# Designing a minibinder for an Acinetobacter DUF2845 protein

The target is a DUF2845 domain-containing protein from an unclassified Acinetobacter, possibly just one domain of it.

Target sequence: MKYLIFGVILAFCTTAYAANDSRSVRSPDGVIVILGDSRQKVLDAFRRDRPISVNNYFLDDGRVYGRATDYVYQVDNSNYTITVLRERVYRISWERR

Starting binder, with 63 residues and three helices: SISRPAFLDAYADAFYEYLRNNPDDDDADGSEASDRRLRRRIRRILRRRYGDAYADAHDNFFG

Predicted starting complex, target first:
Amino acid sequence: MKYLIFGVILAFCTTAYAANDSRSVRSPDGVIVILGDSRQKVLDAFRRDRPISVNNYFLDDGRVYGRATDYVYQVDNSNYTITVLRERVYRISWERR
Amino acid sequence: SISRPAFLDAYADAFYEYLRNNPDDDDADGSEASDRRLRRRIRRILRRRYGDAYADAHDNFFG
Repeated sequence: MKYLIFGVILAFCTTAYAANDSRSVRSPDGVIVILGDSRQKVLDAFRRDRPISVNNYFLDDGRVYGRATDYVYQVDNSNYTITVLRERVYRISWERR
Repeated sequence: SISRPAFLDAYADAFYEYLRNNPDDDDADGSEASDRRLRRRIRRILRRRYGDAYADAHDNFFG
């Protein structure tokens, strides 16, 4: 019996990690954004900062689902991705530039 | 008293519990009223899971 398909599936599962999770982010204006904060809170906190990117998509990670937006901002030497799911901050992650 | 990192970790866990239990909840509208409603619901979860000290920490953080 050949197990090549099974091995590929296992390798795919190990690529889930892409960035570091955080519970909060302080904007350049000094406003703290946390999980559960509204989309409006994110936009206000970063009103003087143009996002590097804005990506809208449908999130379905097996636990939650809905329309989501990733806002990417540069904060210090890192790129912060703020994921807004159904108008609430669902995840904050960062990756050093 | 409860440290800020410990509080934020507990708050995140309570928020994820809220989302798991309310998969169809889509009433966030960006208003202060909807934000206060969410914070009250999370406060209830915090108190239930972590006790009165964490409910007090919630009030101090948002007060």

The target's site combines strands, carrying I32, I34, R88 and Y90, with loops carrying R23, L35, G36, R63 and R86. Below, residues belong to the binder unless marked as the target's.

All structures and binding effects here are computed, and none is measured. Each trial changes the parent sequence, the best design so far, and is compared with it.

## Helix 1 and its neighbors

Problem: In trial 1, what does L8A/L19E/P23E/D35E do?

Solution: Predicted affinity decreases sharply, and the binder has no reliable pose. In the parent, L8 rests on target R23 and I34, L19 covers target Y90, and D35 pairs with target R88. Shrinking one leucine and charging the other probably sacrifices hydrophobic contact, though no change is tested alone.

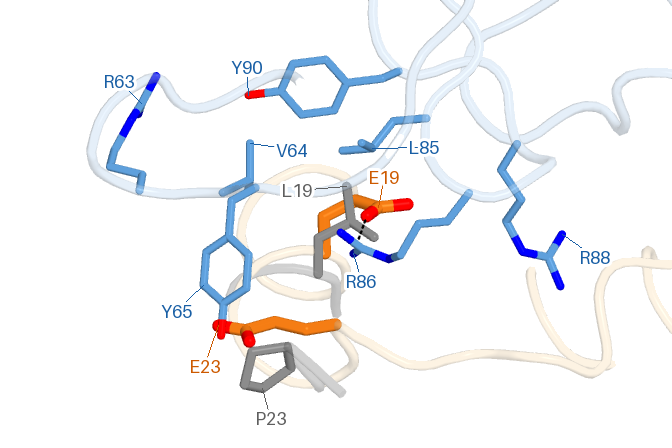
L19E/P23E near target Y65, R86 and Y90, with old side chains gray, new ones orange and target residues blue. Dashes in these pictures mark polar contacts in a single prediction; only those that persist from model to model count as bonds in the text.

Problem: How does L8F/A12P/D24G/L38Q fare in trial 2?

Solution: Predicted binding is greatly reduced, with no dependable placement. Proline at position 12 may disrupt helix 1, while glutamine replaces a leucine that lies against target G36 and R88.

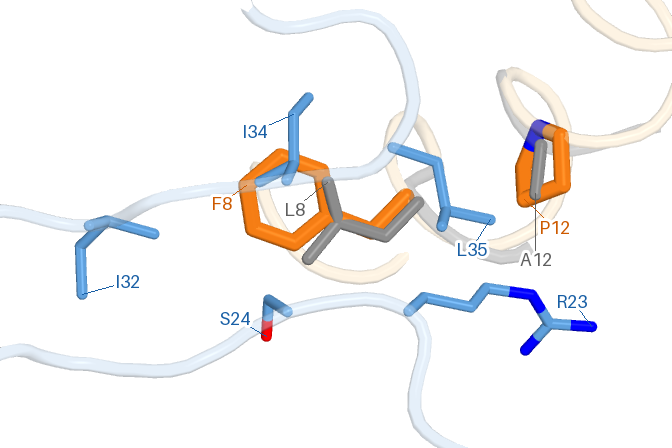
L8F/A12P beside target R23, I34 and L35.

Problem: Trial 3 makes Y11I/A28Y. What follows?

Solution: The pair is predicted to destabilize the complex severely, leaving its geometry uncertain. The parent's Y11 covers target I34, and its small loop residue A28 sits against target E87 and R88. Losing the first ring or crowding the loop could be responsible.

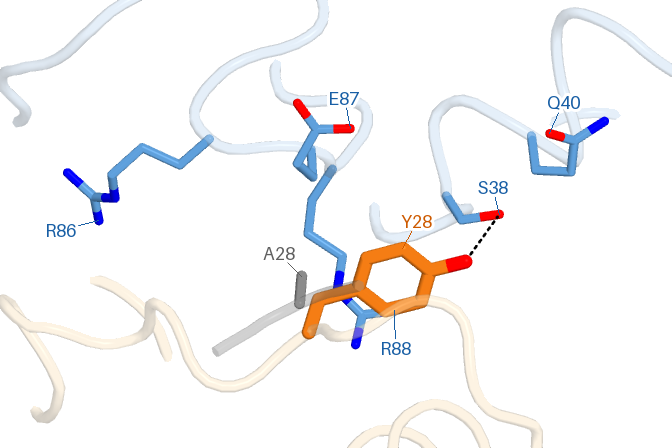
A28Y near target R86, E87 and R88.

Problem: What about Y16F/A28T in trial 4?

Solution: Predicted binding is essentially unchanged, and the parent stays. F16 keeps tyrosine's contacts with target L35 and Y90 but cannot hydrogen-bond to the latter's backbone. T28 touches the same residues as alanine. The hydroxyl seems dispensable, unless threonine compensates.

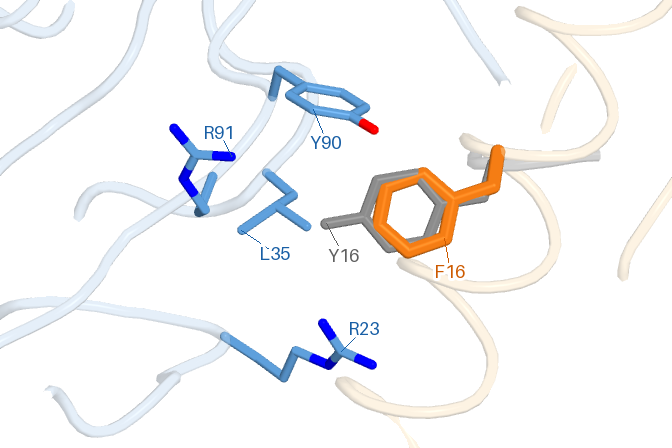
Y16F beside target L35 and Y90.

Problem: Trial 5 tries A12M alone. What happens?

Solution: Predicted affinity decreases steeply. Alanine only grazes target L35, whereas methionine presses on both it and target R23. Y11 gains contact with target L35, including a backbone hydrogen bond, but F15 loses target R88. The extra bulk may shift helix 1 into a poorer fit.

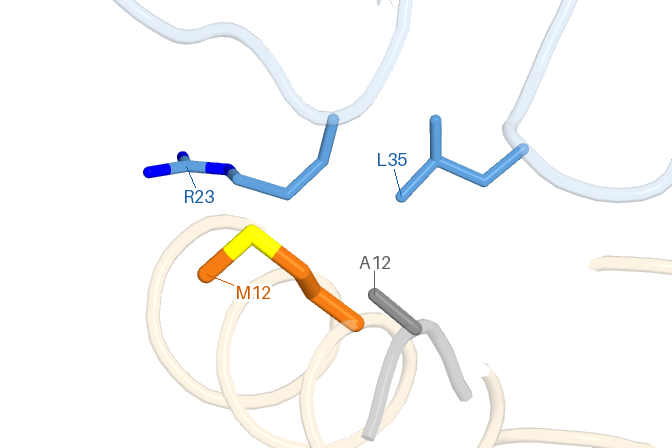
A12M beside target R23 and L35.

Problem: Where does D9W/R20Q/D25W/F62M lead in trial 6?

Solution: Predicted binding is heavily reduced, and no credible pose emerges. The changes remove a positive charge near target R63, but also D9's salt bridge to target R23 and F62's ring on target I34. Those losses may outweigh any relief from repulsion.

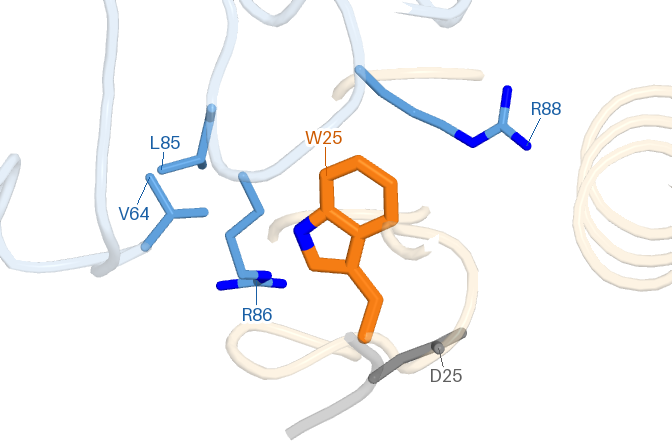
D25W near target V64, R86 and R88.

Problem: What is the effect of D9G/F15V in trial 7?

Solution: The pair is predicted to destabilize the complex substantially. Glycine gives up the salt bridge to target R23. F15 spans target L35, G36, R88 and V89, while valine reaches only the first two. Y16's hydrogen bond and F62's packing also go, and new hydrogen bonds to target L35 and R86 apparently cannot compensate.

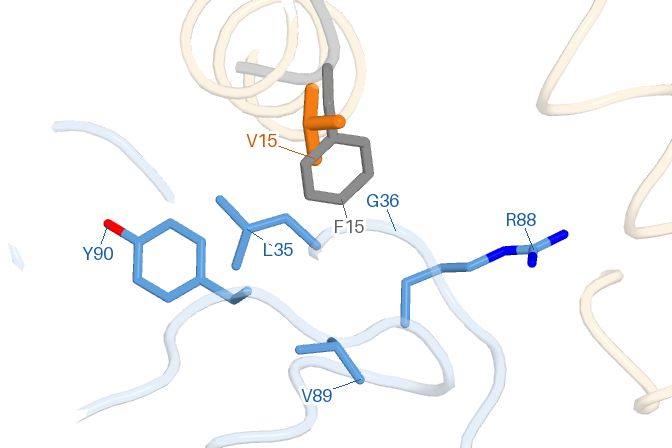
F15V facing target L35, G36, R88 and V89.

## The helix ends and helix 1's contact face

Problem: How does R20Y/G63Q compare in trial 8?

Solution: Predicted affinity increases, and this becomes the parent sequence. R20, late in helix 1, puts a positive charge near target R63; tyrosine instead lies against target R63 and V64. A12 settles on target L35, and D13 gains a salt bridge to target R23. Since the terminal Q63 makes no lasting contact, swapping repulsion for packing is the likelier cause, though it is not isolated.

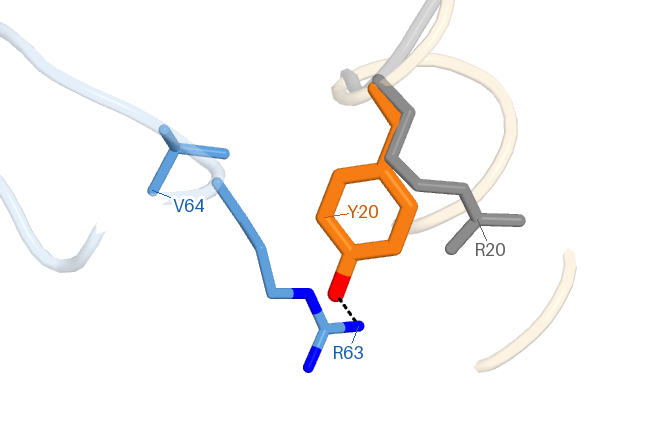
R20Y beside target R63 and V64.

Problem: What comes of L8Y/Y11M/A12W/D24I in trial 9?

Solution: Predicted binding is drastically reduced, without a trustworthy pose. The changes replace the L8 and Y11 side chains on target I34 and rule out D24's hydrogen bond to target Y65. Tryptophan may also crowd position 12, where methionine already fares poorly.

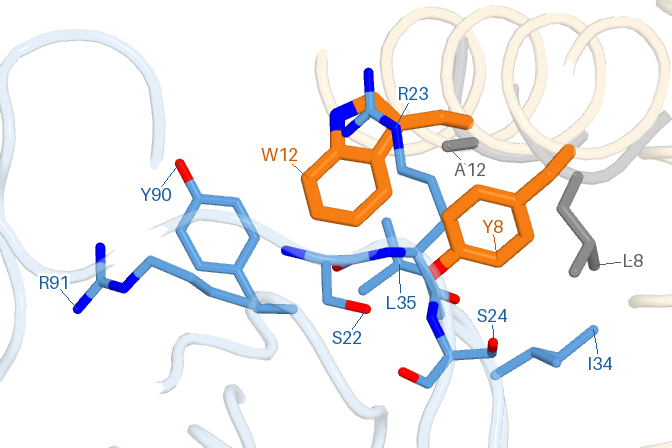
L8Y/A12W, overlaid on the parent's pose, near target R23, I34 and L35.

Problem: Trial 10 makes H58Q in helix 3. What is the result?

Solution: Predicted affinity decreases. Neither side chain steadily touches the target. D13's salt bridge to target R23 disappears, but the contacts do not explain why.

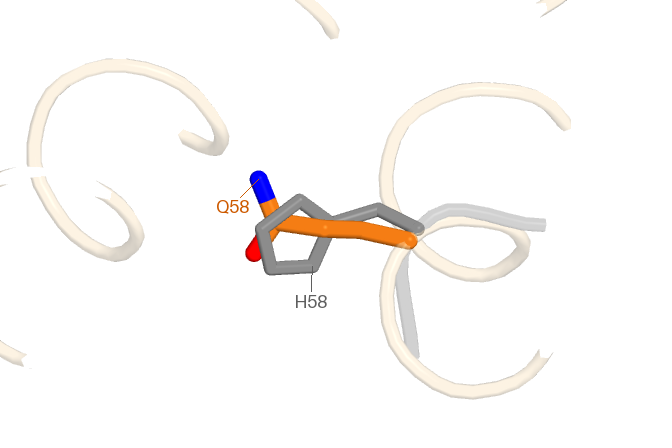
H58Q, with no target residue close enough to draw.

## Around target R88

Problem: What does A28D/L38I/H58Q/N60A do in trial 11?

Solution: The set is predicted to stabilize the complex, and all four changes enter the parent sequence. D28 turns simple packing on target R88 into a salt bridge, alongside D35's. In helix 2, I38 retains target R88 but leaves target G36. Q58 and A60 have no steady target contact.

The new charge pair plausibly outweighs the loss of A12's contact with target L35, D13's salt bridge and D24's hydrogen bond. Still, no single change can take the credit, and H58Q, unfavorable alone, may just be a passenger.

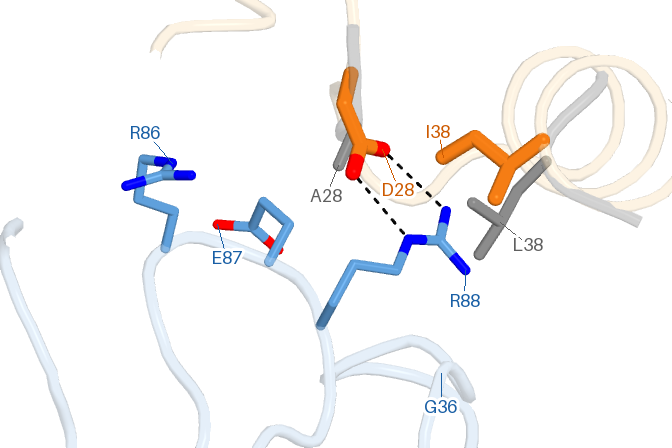
A28D/L38I near target G36, E87 and R88.

Problem: How does F15L fare in trial 12?

Solution: Predicted binding is reduced. Like valine, leucine holds target L35 and G36 but misses target R88 and V89. Y16 gains target R63 yet loses its hydrogen bond, and Y20 leaves target V64. This position seems to need the ring's reach.

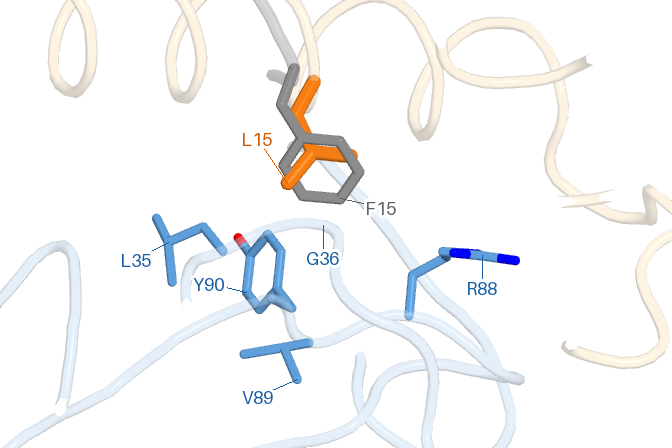
F15L facing target L35, G36, R88 and V89.

Problem: What happens with D9Y/L19K/D35Y/F62Q in trial 13?

Solution: Predicted affinity decreases markedly. The tyrosines touch target R23 and R88 but cannot replace the salt bridges, and K19 abandons target Y90. Q62 stays on target I34, while F61 slips off it; F15 and I38 lose target R88. Both charge pairing and hydrophobic cover probably suffer.

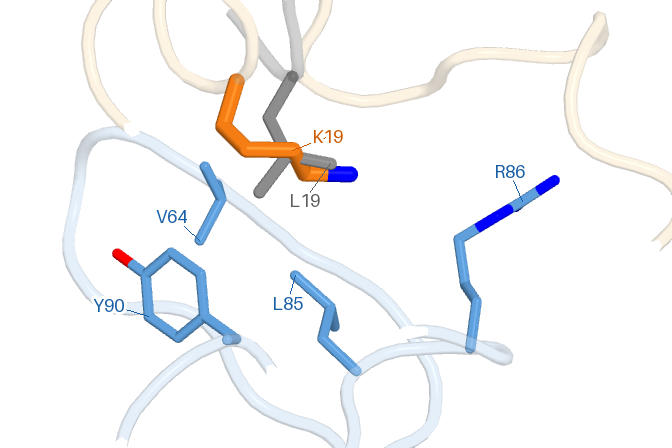
L19K near target V64, L85 and Y90.

Problem: Trial 14 combines D9N/D29A/I38L/F62K. What follows?

Solution: The combination is predicted to destabilize the complex considerably. N9 trades the salt bridge with target R23 for a hydrogen bond, D28's bridge disappears, and F61 leaves target I34. Meanwhile, A29 nestles against target S38, E87 and R88, and K62 pairs with target D37. These gains apparently fall short of what is lost.

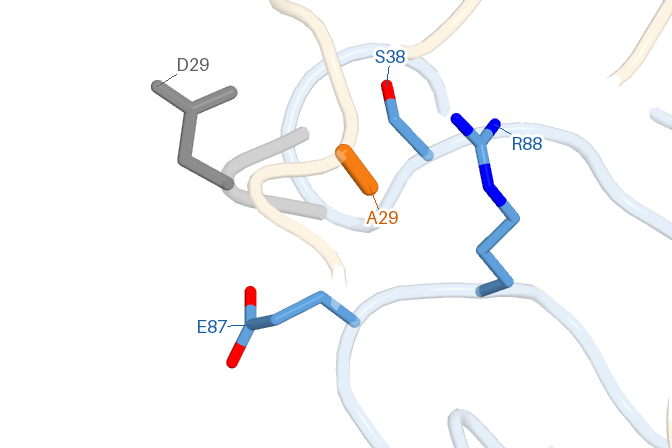
D29A beside target S38, E87 and R88.

Problem: What about A12L/P23W/D35W/I38W in trial 15?

Solution: Predicted binding is reduced severely, with no convincing arrangement. The parent's P23 backbone hydrogen-bonds to target R86, and D35 and I38 meet target R88. Three tryptophans and a larger residue 12 probably overcrowd the interface, besides removing D35's charge.

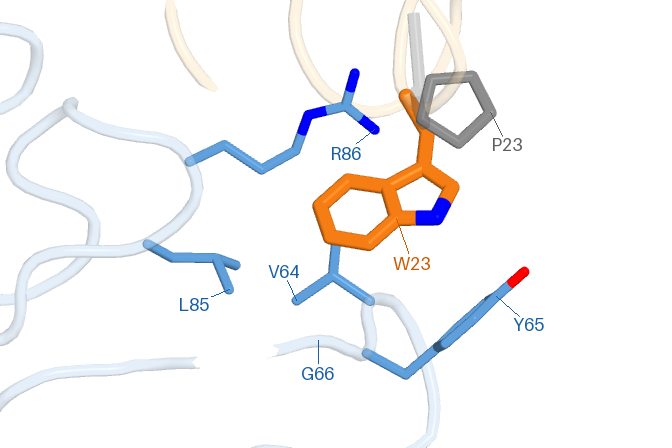
P23W near target V64, Y65 and R86.

## The start of helix 1

Problem: What does R4E do in trial 16?

Solution: Predicted affinity increases, and the change is kept. Arginine has no steady target contact, and glutamate only brushes target I32, so contacts explain little. A negative charge may suit the arginine-rich site or the helix's N-terminal end.

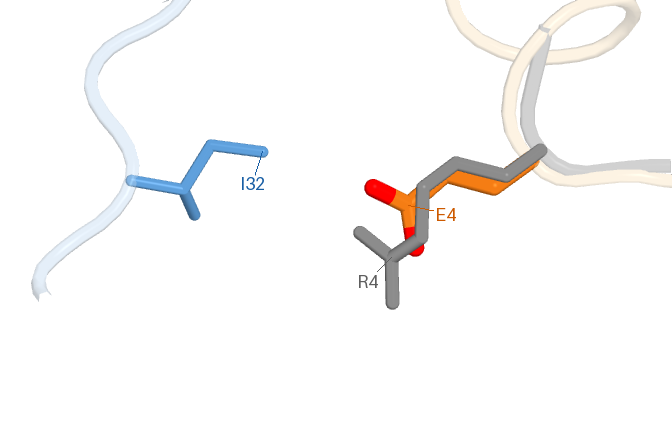
R4E near target I32.

## What this target wants

The best design carries R4E/R20Y/A28D/L38I/H58Q/N60A/G63Q. Its interface is confidently modelled, and predicted binding is greatly improved over the start.

Final sequence: SISEPAFLDAYADAFYEYLYNNPDDDDDDGSEASDRRIRRRIRRILRRRYGDAYADAQDAFFQ

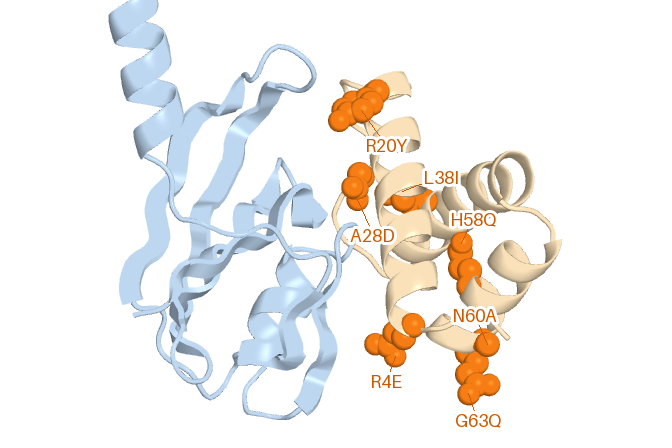
The final complex, with the target pale blue, the binder pale orange and changed side chains as orange spheres.

The predictions favor a hydrophobic face with acidic partners for the target's arginines. L8, Y11, F61 and F62 cover target I34. F15 spans target L35, G36, R88 and V89, while an aromatic residue at 16 and L19 cover target Y90. Y20 meets target R63 and V64. D9 pairs with target R23, and D28 and D35 with target R88, where I38 also packs. Glutamate is preferred to arginine at 4.

They disfavor bulk at 12 and a smaller side chain at 15. Evidence from combined changes also argues against positive charge at 20, charge at 19, and removing the aspartates at 9 and 35.